Client: The target is a MutS-like N-terminal domain-containing DNA mismatch repair protein from Bacteroides.

Target sequence: MIELFDNLKNIYPDKIILLRIDNYYELYREDAKRASGVLHINALTRIVNDEDISVIRFHMQDLSRNLEKLVRGGLKVAIYDDKL

Starting nanobody, numbered sequentially along the chain: QVQLVETGGGLVQAGGSLRLSCAASGRTSGISFIAWFRQAPGTEREFVALILRSGSTFYADSVKGRFVISRDNDKNMAYLQMNSLKSEDTAIYYCGADLDRRGDVLIFDESEFYWGQGTQVTVSS

Consultant: Every structure and outcome here is a computed prediction, with no laboratory measurement behind it.

Client: What does F to V at position 108, in the binder's CDR3, do?

Consultant: Predicted affinity is far lower. F108 rests against L67 and V71 on a target helix, while its backbone hydrogen-bonds to V77 on a target strand. With valine, no reliable bound arrangement emerges. The large ring probably anchors the loop by covering nonpolar surface that valine cannot reach.

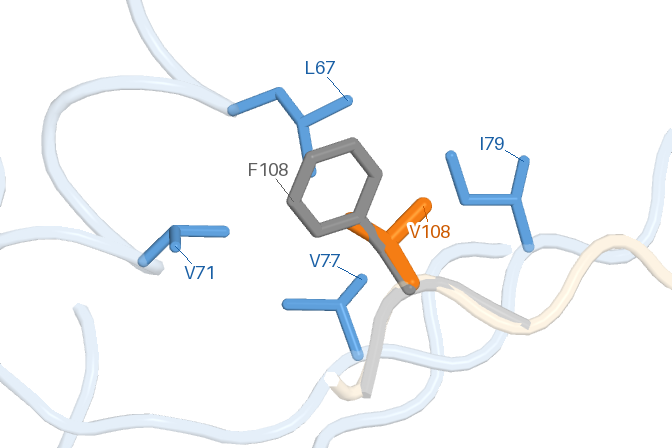
F to V at position 108 near target L67, V71, V77 and I79, with the old side chain gray, the new one orange and target residues blue. Dashes in these pictures mark polar contacts in a single prediction; the text follows the consensus of the predictions, so the two can differ.

Client: What about L to T at position 52 and S to R at 54, in CDR2, with R to K at 101 in CDR3?

Consultant: Computed binding goes up sharply, and this variant becomes the baseline. S54 only grazed target L84, whereas R54 lies against target K83 and L84 and hydrogen-bonds to the backbone of D82 and L84. T52 keeps leucine's contact with L84, and position 101 has no lasting contact either way. Arginine's reach and hydrogen-bond donors plausibly suit the target's tail, though no edit is isolated.

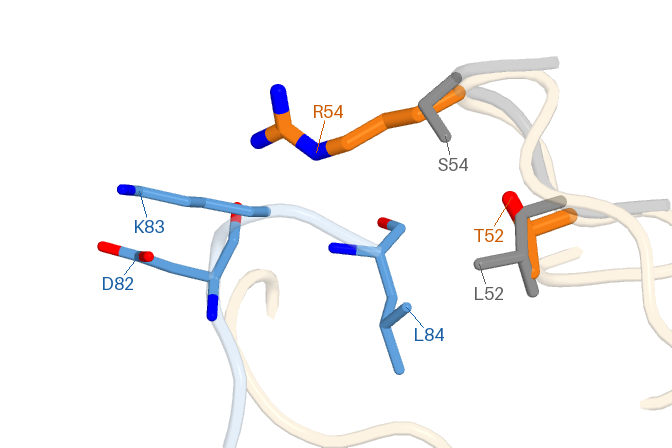
S to R at position 54 and L to T at 52, beside target D82, K83 and L84.

Client: And I to V at position 107, in CDR3?

Consultant: That is expected to enhance affinity, so it carries forward. Valine retains isoleucine's contacts with target Y12 and K15 but gives up A78, and binder D109 now nestles against K15. Trimming a methyl group may let the loop sit more comfortably.

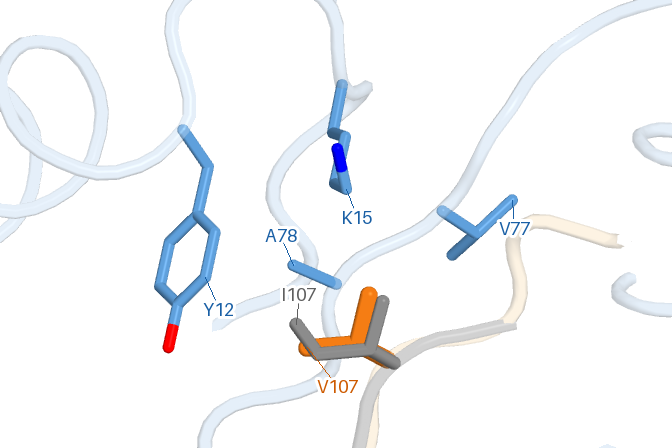
I to V at position 107, among target Y12, K15, V77 and A78.

Client: How do D to I at position 104 and E to I at 110, both in CDR3, fare?

Consultant: Predicted affinity decreases steeply. Like aspartate, I104 touches target Y80 and D82 and forms a backbone hydrogen bond with D81. Position 110 loses a faint contact with target V71, and binder V105 leaves target Y80. These small shifts hardly explain the drop; exposing nonpolar side chains to water might contribute.

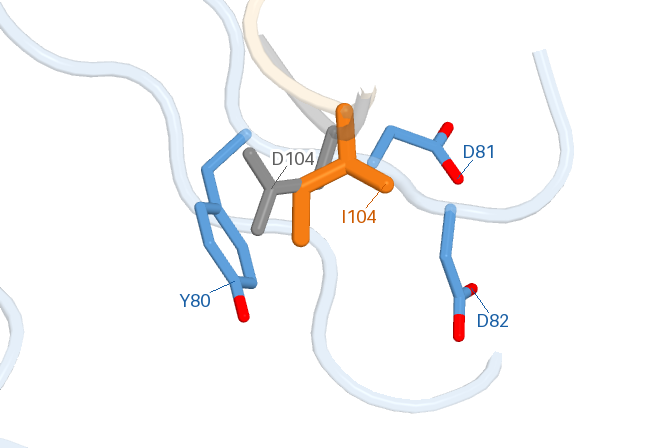
D to I at position 104, next to target Y80, D81 and D82.

Client: In CDR2, what comes of S to V at position 56 with F to L at 58?

Consultant: The pair is computed to be favorable and joins the baseline. V56 meets target L84 as serine did, but offers a nonpolar partner for that leucine. L58 keeps phenylalanine's contacts with target L63 and S64 while releasing L84. The two may share this surface better, but their contributions cannot be separated.

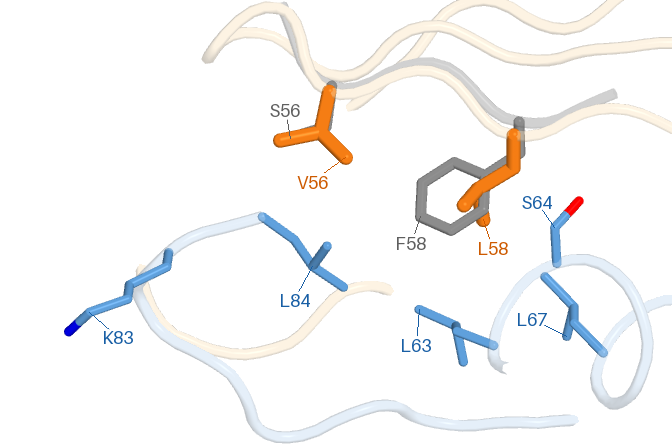
F to L at position 58 and S to V at 56, with target L63, S64, L67, K83 and L84.

Client: Suppose we take L to Q at position 58 and V to G at 107?

Consultant: Predicted affinity falls a long way, and the complex has no dependable pose. L58 sat against target L63 and S64, and V107 against Y12 and K15. Glutamine makes one site polar, while glycine empties the other and loosens the backbone. Either could be responsible.

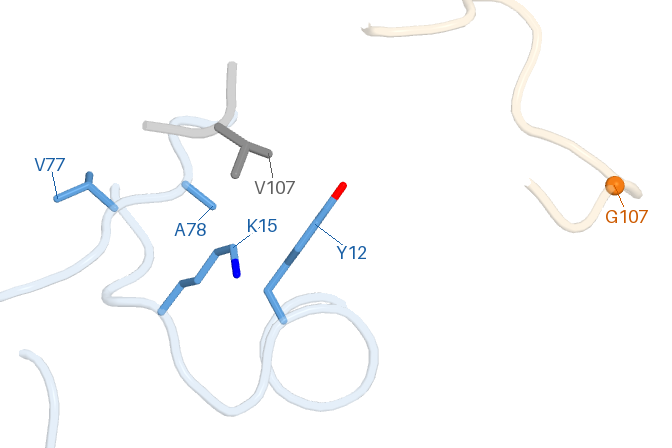
V to G at position 107, overlaid on the baseline's pose, near target Y12, K15, V77 and A78.

Client: Does R to K at position 102, in CDR3, matter?

Consultant: It is expected to reduce affinity. Arginine brushes target I11, Y12 and Y80; lysine settles on I11 alone, and binder V105 loses target Y80. The charge is the same, so arginine's broad, flat tip may be what suits this aromatic neighborhood.

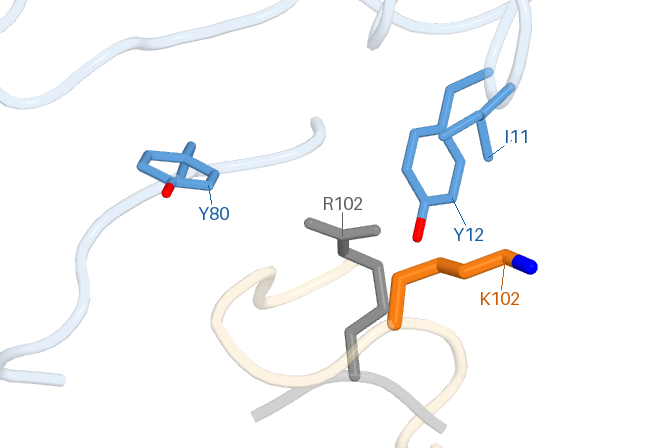
R to K at position 102, alongside target I11, Y12 and Y80.

Client: What happens with D to I at position 100 and D to G at 104?

Consultant: Predicted affinity is about the same, and the baseline stays. Neither residue at CDR3 position 100 engages the target. G104 loses aspartate's packing and the backbone bond to target D81, only skimming I79 and Y80, and binder L58 leaves target S64. Possibly in compensation, binder R102 gains target I11 and a backbone hydrogen bond to Y12, while binder V105 reaches target L8.

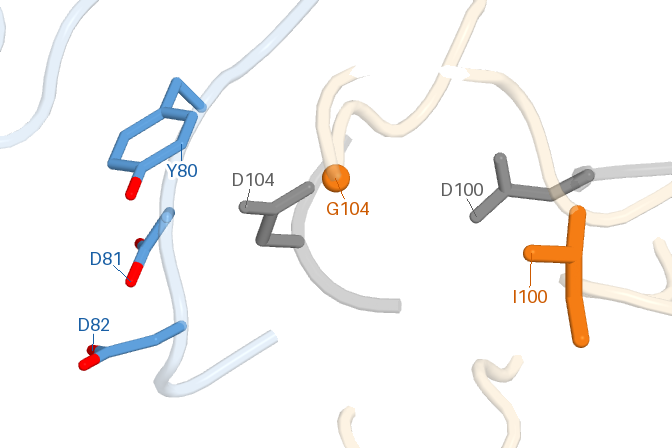
D to G at position 104 and D to I at 100, with target Y80, D81 and D82.

Client: How about L to M at position 58 with L to Y at 106, in CDR3?

Consultant: Computed binding goes down. M58 preserves the contacts with target L63 and S64. Y106 keeps the backbone bond to target I79 and still touches L84, but stops packing against I79. It also hydrogen-bonds to the L84 backbone, while binder R54 loses its bond there. Tyrosine may be sacrificing a nonpolar fit merely to displace an existing bond, though methionine could share the cost.

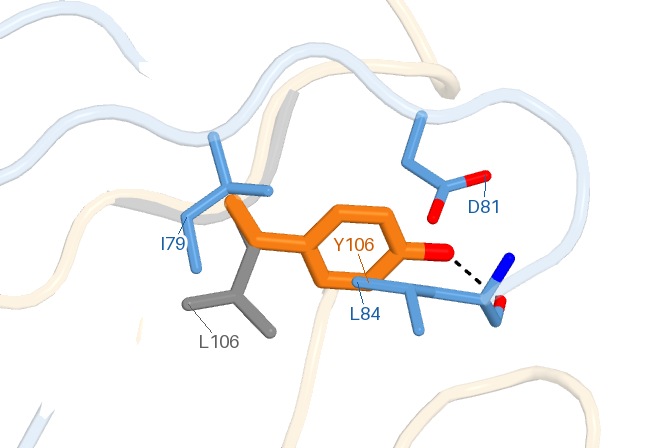
L to Y at position 106, near target I79, D81 and L84.

Client: And L to M at position 50, in CDR2, with D to W at 104?

Consultant: Predicted affinity is lower. M50 just reaches target L67, where leucine made no steady contact, and W104 retains aspartate's partners. Elsewhere, binder V105 loses target Y80, binder L106 stops packing against target I79, and binder R54 loses its bond to target L84. Added bulk may unsettle these neighbors.

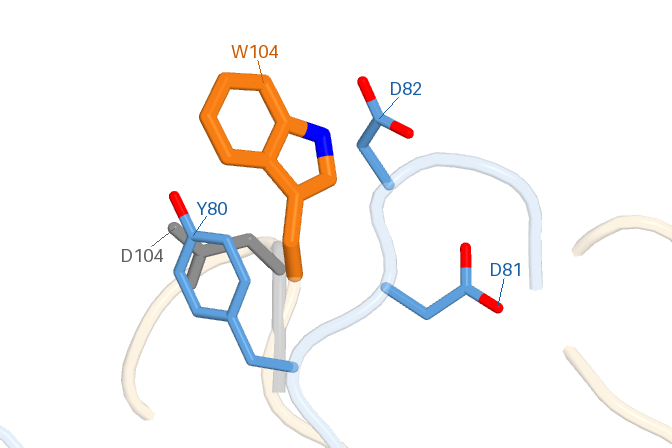
D to W at position 104, beside target Y80, D81 and D82.

Client: What of G to A at position 30, T to A at 57 and D to G at 104?

Consultant: Computed binding holds level, so none is kept. Positions 30 in CDR1 and 57 in CDR2 stay clear of the target. G104 loses packing against target Y80 and D82 but this time keeps the backbone bond to D81. Binder R102 gains target I11, while binder R54 loses its bond to target L84. Aspartate's side chain again looks dispensable.

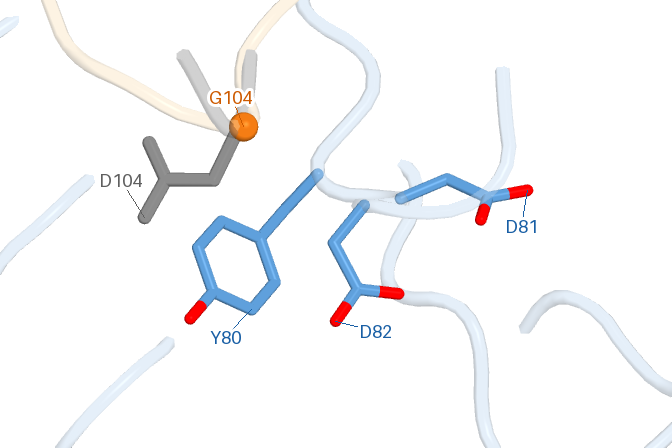
D to G at position 104, with target Y80, D81 and D82.

Client: Within CDR3, how do R to N at position 102, L to S at 106 and F to L at 108 do?

Consultant: Together they are computed to be strongly unfavorable. N102 gains a hydrogen bond to target Y12, but S106 no longer packs against target I79 or L84, and L108 keeps V71 while losing L67. The backbone bonds at 106 and 108 survive, suggesting they are insufficient without nonpolar cover. Among other shifts, binder framework residue E46 loses its salt bridge to target R72.

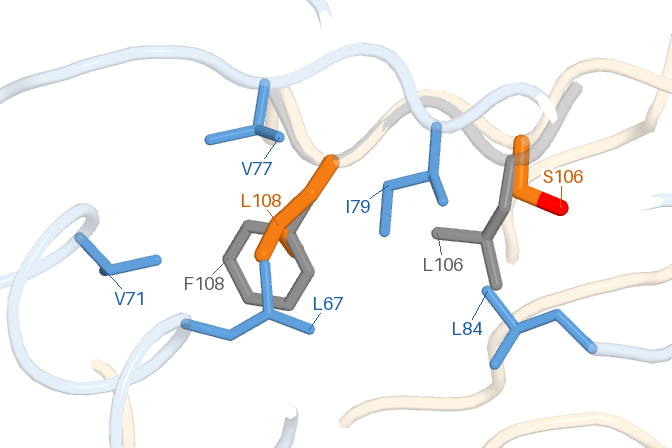
F to L at position 108 and L to S at 106, near target L67, V71, V77, I79 and L84.

Client: What does Y to K at position 59, in CDR2, change?

Consultant: Predicted affinity is essentially unchanged, and tyrosine stays. Both residues make a backbone hydrogen bond to target S64, which probably explains why such different side chains serve equally well.

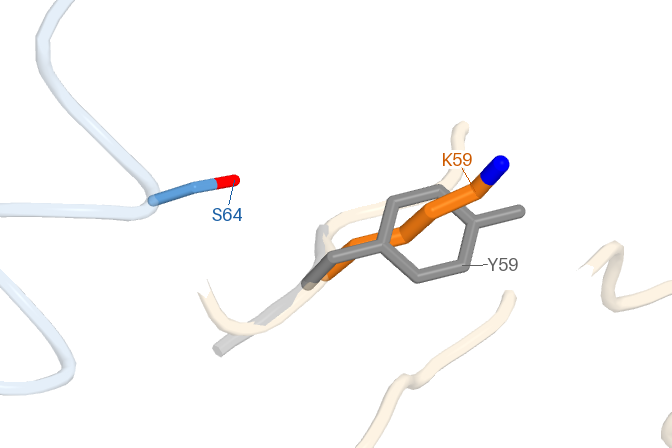
Y to K at position 59, next to target S64.

Client: And in CDR3, D to E at position 109, S to G at 111 and E to I at 112?

Consultant: Computed binding drops heavily, with no trustworthy pose. In the baseline, D109 forms salt bridges with target K15 and K76, E112 pairs with K15, and S111 grazes K76. Lengthening one acid, removing the other and adding a flexible glycine could all disrupt this charge pairing.

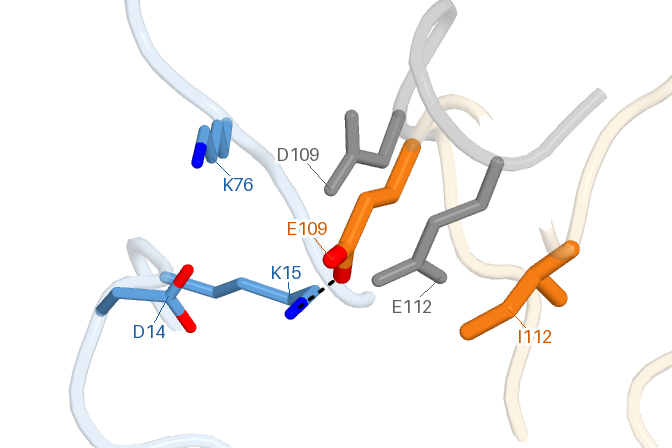
D to E at position 109 and E to I at 112, by target D14, K15 and K76.

Client: Where do L to W at position 106 and F to I at 108 lead?

Consultant: To much lower predicted affinity. W106 keeps leucine's contacts and adds a hydrogen bond to the backbone of target D81. I108 retains its backbone bond and target L67 but loses V71. That fits a need for phenylalanine to span both helix residues, although tryptophan's bulk may also hurt.

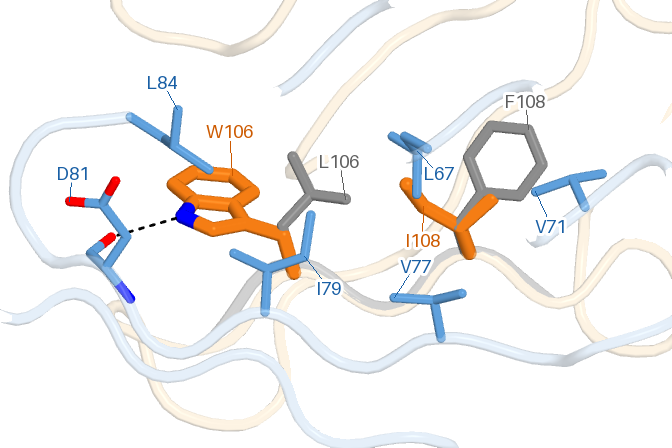
L to W at position 106 and F to I at 108, with target L67, V71, V77, I79, D81 and L84.

Client: What about G to A at position 30 alone?

Consultant: Predicted affinity barely moves, so glycine remains. Neither residue has a steady target contact. Binder E112 is no longer close to the like-charged target D14, without evident benefit.

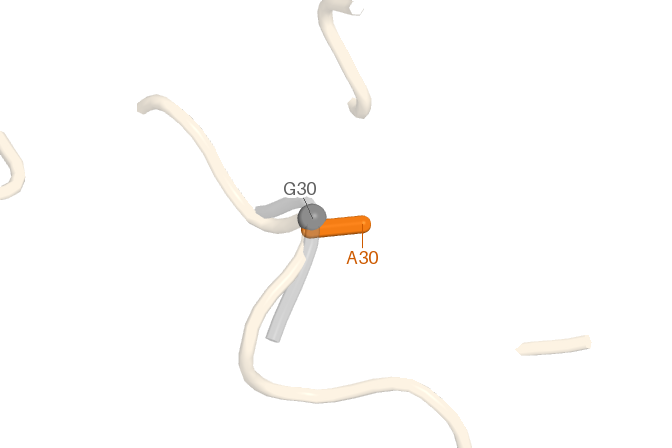
G to A at position 30, with no target residue near enough to draw.

Client: How do Y to F at position 59 and V to Y at 107 turn out?

Consultant: They are expected to reduce affinity greatly. F59 keeps the backbone bond to target S64. Y107 still touches target Y12 and K15 and adds a hydrogen bond to Y12, but binder V105 loses Y12 and binder E46 loses target R72. Since position 59 tolerates lysine, crowding at 107 is the likelier cause.

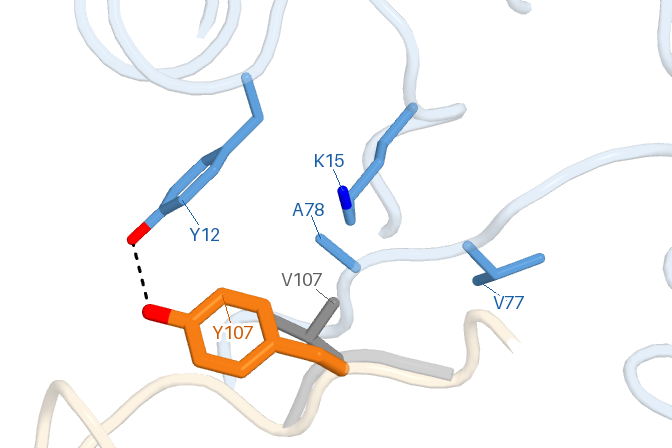
V to Y at position 107, among target Y12, K15, V77 and A78.

Client: And T to S at position 52, L to I at 106 and E to K at 112?

Consultant: Predicted affinity decreases markedly. S52 only brushes target L84, where threonine sat firmly. I106 keeps its backbone bond to target I79 but loses the packing there, and K112 forfeits the salt bridge to target K15. Binder R54 also leaves target K83, while binder D61 gains target R65. Poorer packing and the charge reversal may both contribute.

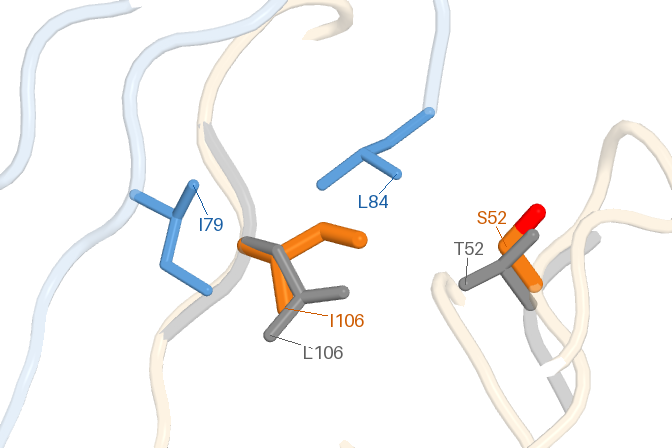
L to I at position 106 and T to S at 52, near target I79 and L84.

Client: Which design comes out best, and what does this target want?

Consultant: The best carries L to T at position 52, S to R at 54, S to V at 56, F to L at 58, R to K at 101 and I to V at 107. Its predicted affinity is far above the start's, with a confidently modelled interface.

Final sequence: QVQLVETGGGLVQAGGSLRLSCAASGRTSGISFIAWFRQAPGTEREFVALITRRGVTLYADSVKGRFVISRDNDKNMAYLQMNSLKSEDTAIYYCGADLDKRGDVLVFDESEFYWGQGTQVTVSS

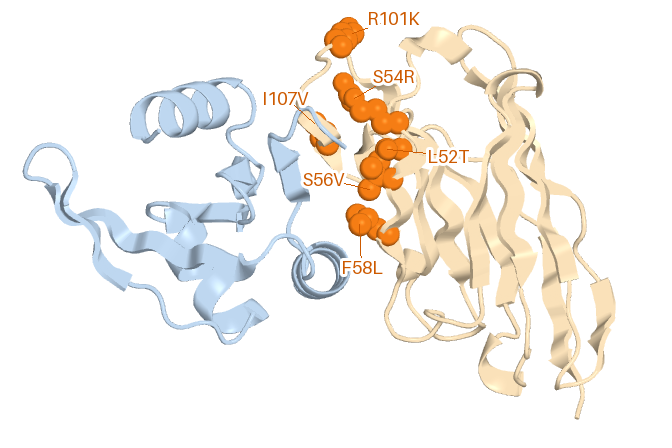
The whole final complex, with the target pale blue, the binder pale orange and side chains differing from the start as orange spheres.

The predictions favor a CDR3 whose backbone pairs with target V77, I79 and D81, supported by well-sized nonpolar side chains: phenylalanine at 108 over target L67 and V71, leucine at 106 against I79 and L84, and valine at 107 against Y12 and K15. They also favor acidic binder residues at 109 and 112, facing the target's lysines, and arginine over lysine at 102.

In CDR2, the favored combination is T52, R54 and V56 around the target's tail, with L58 against target L63 and S64, though these edits come only in groups. Binder positions 30 and 59 look tolerant, and 104 appears to accept glycine.

The predictions argue against shrinking 108 and, from combined edits, against glycine or tyrosine at 107, replacing leucine at 106, large nonpolar residues at 104 and disturbing the acidic pair. A new hydrogen bond does not rescue predicted affinity in the variants that give up nonpolar fit at 106 or 108.